# Substitutions in a minibinder against an ester cyclase

The target was an ester cyclase from Actinomycetes.

Target sequence: MKDLVVQMISLLSDLVCTIDVGPLVDGDHVVVRWVATGHYGGGMPGAGAPVGREMTFHGTGILRIANDRVIEYWLNADTLDLMTQLPVGAG

Starting binder sequence: PSPTKKLAQAYQRPLILFMLEEEEDPEDLEKLVRFAERQAEAQGFPPEFLEAVRAIKAAKAAQ

Predicted structure:
């Protein structure tokens, strides 16, 4: 399951992502910091944000490259940053 | 974008293609295809990227 990317697209159907830091390359690994921007589509139960709220958040990706192809990746998002834009848990 | 930013953005294309190749759920595949199209437009990816995206979509639809 490409769970993070599909989850982000499901919440922000117009998601666009750009690289903000990097690439940082060591051997066959590439590290990037990315920023994603989109508008909340209303799919998170208990979220306090209105539909259409513009959301911007950051994360980091590590890619392993072989033969000019990505063969493995790890993506993490700044979930605290995301949570402050979709305040859940209080209610 | 700067030359370093262009290099970093070039790694997006093989990552997106890898994600498309790995996705088995048709609904999630469609979401990823739409994302790939938006990224290509926003970033100015070369036309062979969308050709590859469409080829992957077509191959999975034949399954």

All structures and changes in binding described here were predicted, not measured.

## 1. R38W

The predicted complex with the R38W mutant was looser than with the starting binder, which remained the parent sequence. In helix 2, R38 had hydrogen-bonded to the backbone of target S13 and L15 and rested against D14. The mutant could not be placed reliably, so a poor fit for the bulky ring was only a guess.

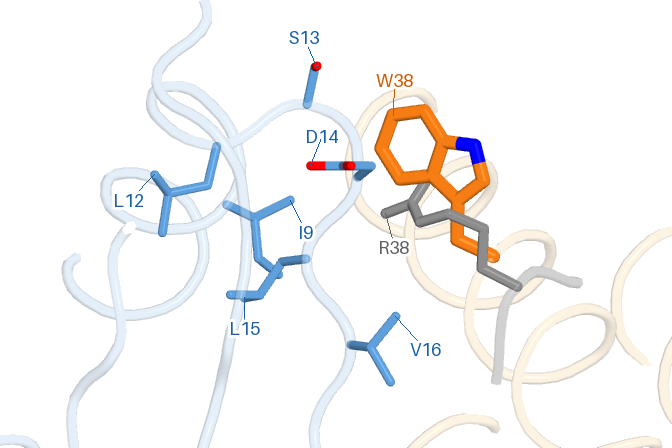
R38W beside target S13, D14 and L15, with the old side chain gray, the new one orange and target residues blue. Each close-up shows one of several predicted models, with close polar atoms joined by dashes; the text counts only contacts that most of the models share.

## 2. L7E and Q9Y

With L7E and Q9Y in helix 1, predicted binding went up, and this mutant became the parent sequence. E7 lay against target P23 as leucine had, while position 9 made no stable contact before or after. Elsewhere, binder D28 gained a salt bridge to target K2, but the contacts singled out neither substitution.

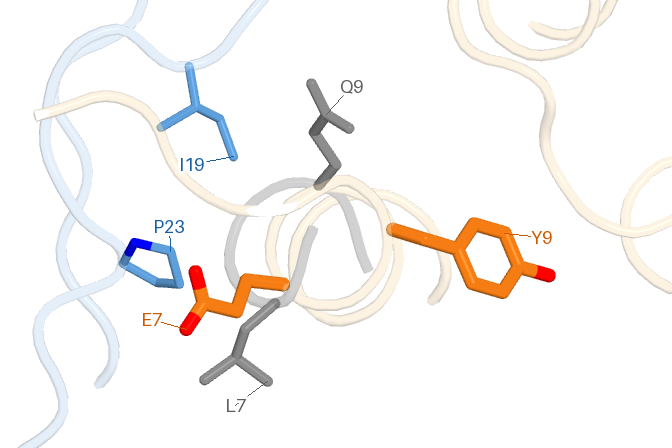
L7E and Q9Y with target I19 and P23.

## 3. P14M

The computed effect of P14M was strongly positive, and it was carried forward. Proline had only grazed target D68 and V70, whereas methionine packed against D68, and binder Y9 gained a hydrogen bond to the backbone of target I19. Proline lacks the amide hydrogen that helices rely on, so removing it may have let helix 1 sit better.

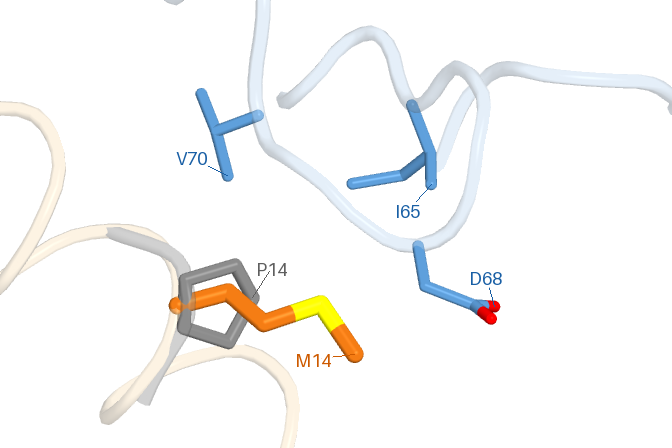
P14M near target I65, D68 and V70.

## 4. T4S and Q43H

The complex bearing T4S and Q43H was predicted to be tighter, and both joined the parent sequence. Position 4 still only brushed target G22 and P23. In helix 2, H43 kept glutamine's hydrogen bond to the backbone of target C17 and added packing against T18. That contact plausibly helped, although neither substitution was tested alone.

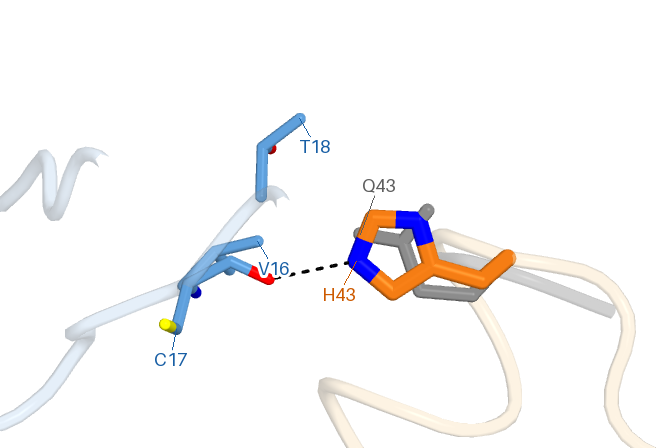
Q43H beside target V16, C17 and T18.

## 5. M14Q and L15M

M14Q and L15M left predicted binding about flat, and neither was kept. Q14 only skimmed target D68, while M15 held target L63 and Y73 but lost V70. Unless the effects cancelled, this suggested that position 14 had benefited more from losing proline than from methionine's packing.

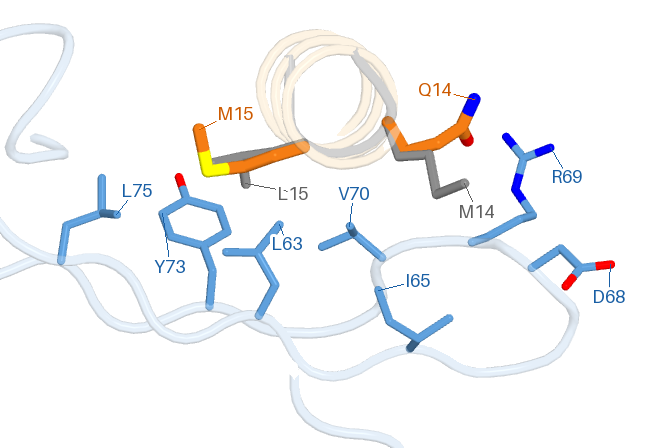
M14Q and L15M with target L63, D68, V70 and Y73.

## 6. L32F, R38S and Q39R

Computed against the parent sequence, L32F, R38S and Q39R were strongly negative for binding and were dropped. F32 added target V5 to its contacts, and R39 still bonded to the backbone of target C17. The short S38 lost arginine's hydrogen bonds, and binder D28 lost its salt bridge. The cost could not be divided among these helix 2 substitutions.

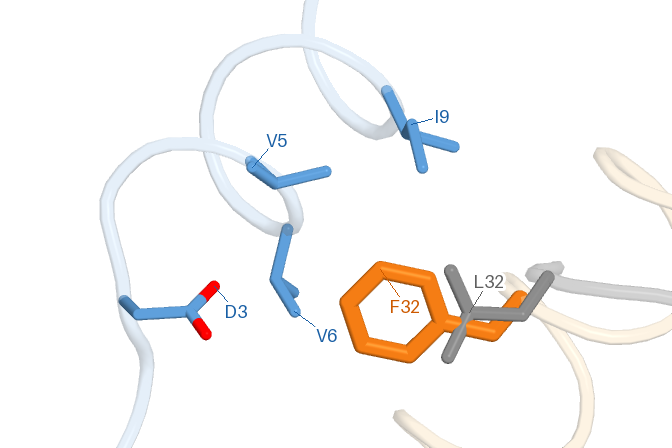
L32F near target V5, V6 and I9.

## 7. F18Y, R38H and Q39K

The modelled complex with F18Y, R38H and Q39K was looser, so the parent sequence stood. Y18 added a hydrogen bond to the backbone of target I71, and H38 bonded to the target backbone at D14 instead of S13 and L15. K39 kept its bond to target C17 but lost the packing there. A new hydrogen bond thus did not guarantee a net gain.

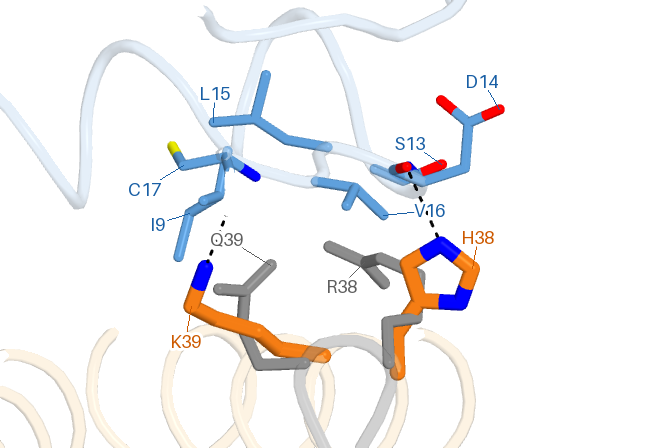
R38H and Q39K along target S13 to C17.

## 8. L32I

L32I sent predicted binding sharply down and was discarded. Leucine had touched V6 and I9 on the target helix, but isoleucine reached only V6, and binder A8 lost contact with target I19 and P23. Since these side chains are isomers, shape probably mattered: isoleucine branches nearer the backbone and also suits helices less well.

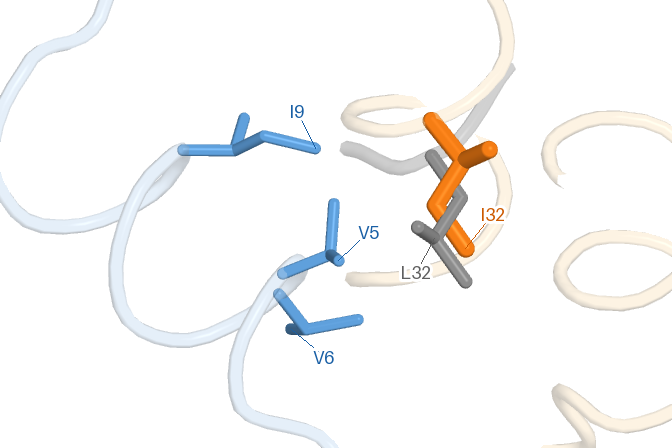
L32I beside target V5, V6 and I9.

## 9. A8M

The computed outcome of A8M was strongly negative, and alanine stayed. Methionine touched the same target residues, I19 and P23, but binder K5 and Q12 lost I19, and E7 lost P23. Alanine apparently let helix 1 lie close to the target, where a larger side chain pushed its neighbours away.

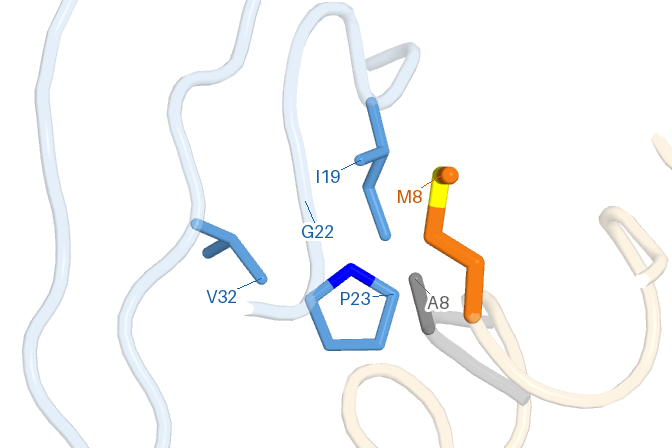
A8M with target I19, G22, P23 and V32.

## 10. R38Q and H43R

The complex carrying R38Q and H43R was expected to be looser, and neither was retained. Q38 kept the backbone bond to target S13 but lost target L15 and V16. R43 preserved histidine's contacts and added a hydrogen bond to target T18. Binder D28 also lost its salt bridge, leaving several possible causes.

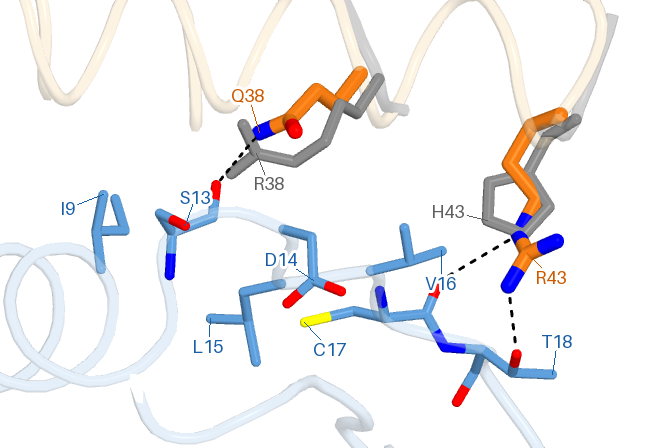
R38Q and H43R along target S13 to T18.

## 11. A8V, F18M and H43M

With A8V, F18M and H43M, predicted binding fell steeply, and the parent sequence was unchanged. V8 still touched target I19 and P23, perhaps crowding them. M18 kept target Y73 but lost V70 and I71, which the broad aromatic ring had covered. M43 gave up the hydrogen bond to target C17. Any of these could have contributed.

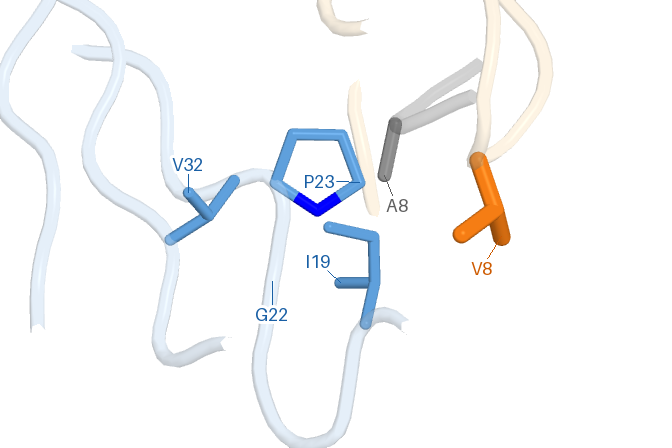
A8V near target I19, G22 and P23.

## 12. Y9R, M19F and E21T

Y9R, M19F and E21T, all in helix 1, were computed to be strongly unfavorable and were set aside. R9 lost tyrosine's packing and backbone hydrogen bond at target I19. F19 kept target V5 and Y73 and added L75, while position 21 still had no lasting contact. Losing tyrosine was a plausible but unisolated cause.

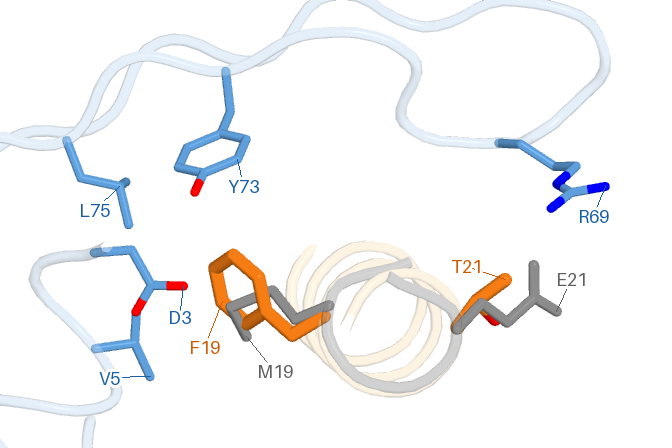
M19F and E21T with target V5, R69, Y73 and L75.

## 13. E7Q, L15Q and R38V

The predicted complex with E7Q, L15Q and R38V was tighter, and this mutant became the parent sequence. Q7 stayed against target P23, and Q15 kept target L63 and Y73 but not V70. V38 gave up arginine's hydrogen bonds, while binder Q12 and Q39 gained bonds to the target backbone at C17 and L15, respectively. These may have compensated, since arginine was dispensable in this combination.

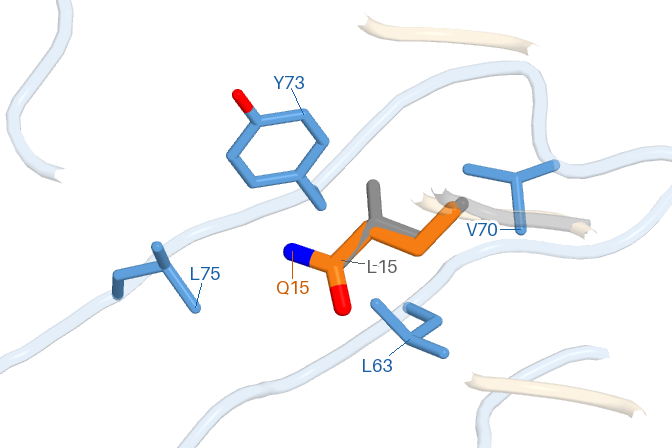
Binder L15Q among target L63, V70, Y73 and L75.

## 14. K5E

K5E left modelled binding essentially flat and was not adopted. Position 5 lost its contact with target I19 and binder H43 its packing against T18, while binder M14 gained target I65 and R69. Tolerance of a charge reversal suggested that this lysine contributed little.

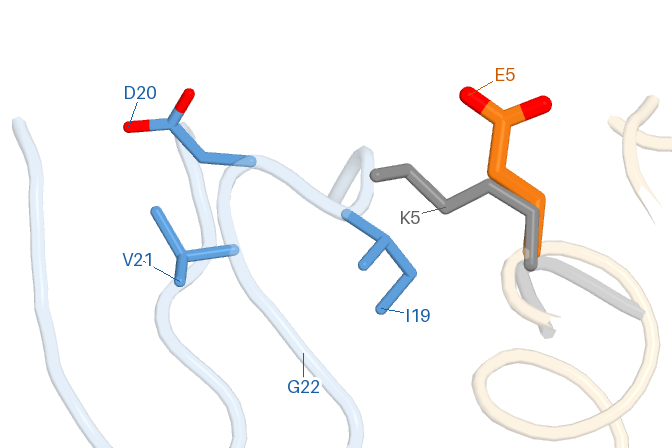
K5E near target I19 to G22.

## 15. Q12E, K31F and R34Y

The computed result for Q12E, K31F and R34Y was strongly negative, and none was kept. E12 lost the backbone bond to target C17, F31 lost lysine's packing against target I9 and hydrogen bond to S10, and Y34 made no stable contact. The binder also shifted on the target, perhaps because those polar contacts had helped position it.

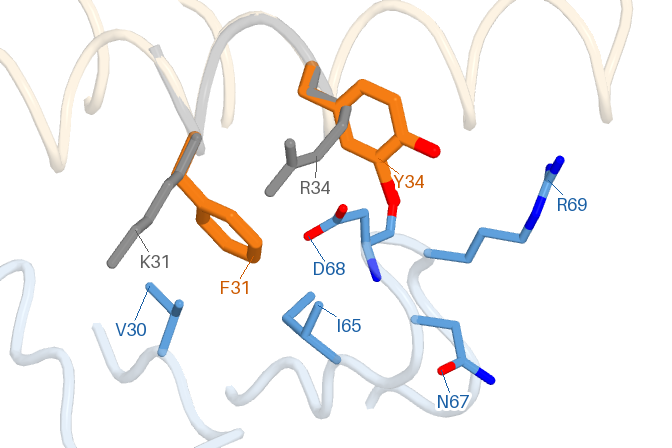
K31F and R34Y with target V30, I65 and N67 to R69, the old binder overlaid on the new pose.

## 16. K5L, Y9V and Q39M

The complex bearing K5L, Y9V and Q39M was predicted to be far looser, so the parent sequence stayed. K5 and Y9 had contacted target I19, and Q39 had bonded to the backbone of target L15 and C17. Nonpolar side chains cannot replace such hydrogen bonds, but no reliable placement of the mutant emerged to support that explanation.

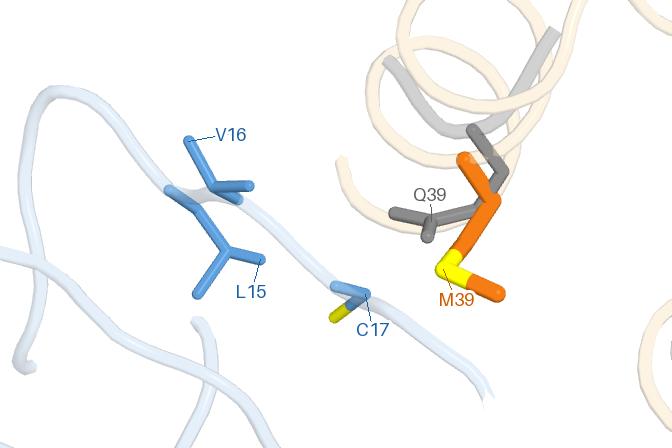
Q39M beside target L15, V16 and C17.

## 17. A8S, L32Y and F35L

With A8S, L32Y and F35L, predicted binding dropped greatly, and the mutant was rejected. S8 and Y32 gained backbone hydrogen bonds to target G22 and K2, respectively. However, S8 lost target P23, and L35 kept target I9 but lost V5 and C17. The added bonds apparently did not make up for poorer nonpolar packing.

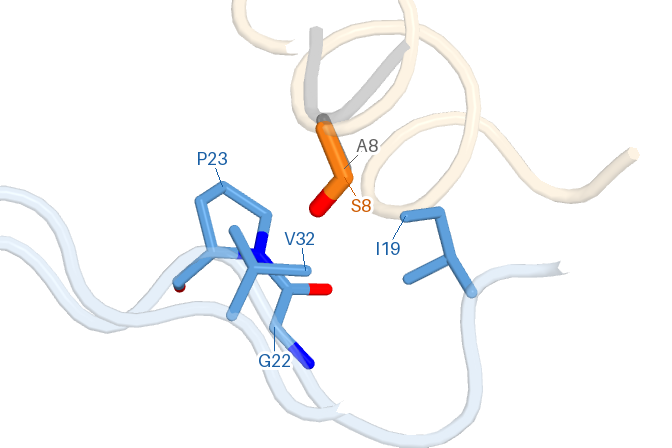
A8S with target I19, G22 and P23.

## The final design and what the target wants

The best design was mutant 13, predicted to bind far better than the starting binder. It carried T4S, L7Q (by way of L7E), Q9Y, P14M, L15Q, R38V and Q43H.

Final binder sequence: PSPSKKQAYAYQRMQILFMLEEEEDPEDLEKLVRFAEVQAEAHGFPPEFLEAVRAIKAAKAAQ

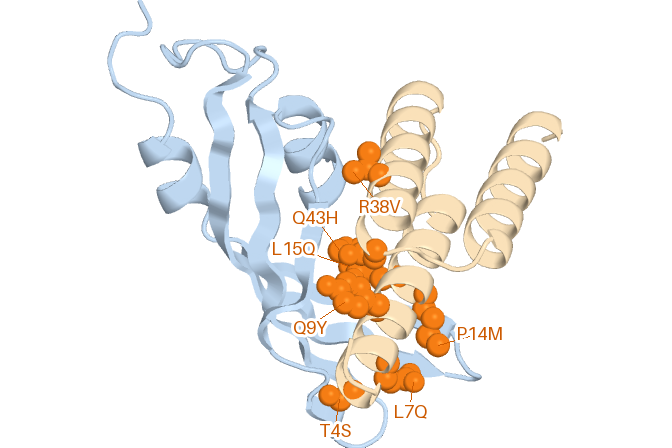
The final complex, with the target pale blue, the binder pale orange and side chains that differ from the start as orange spheres.

The predictions favored closely fitted nonpolar side chains. The clearest cases, each tested by a single substitution, were a small A8 against target I19 and P23, and L32 against target V6 and I9. Combined mutants also pointed to aromatic F18 across target V70 to Y73, aromatic F35 against target V5, I9 and C17, and flexible M19 against target V5 and Y73.

Around that core, the predictions favored side chains that hydrogen-bond to the target backbone from L15 to I19, namely binder Y9, Q12, Q39 and H43. Binder D28 and K31 added polar contacts with target K2 and S10. None of these was tested alone, and binder positions 5, 7 and 15 tolerated quite different side chains.

The predictions argued against proline at binder position 14, anything larger than alanine at 8, isoleucine at 32 and tryptophan at 38. They also disfavored mutants that gained hydrogen bonds while losing the aromatic packing at position 35.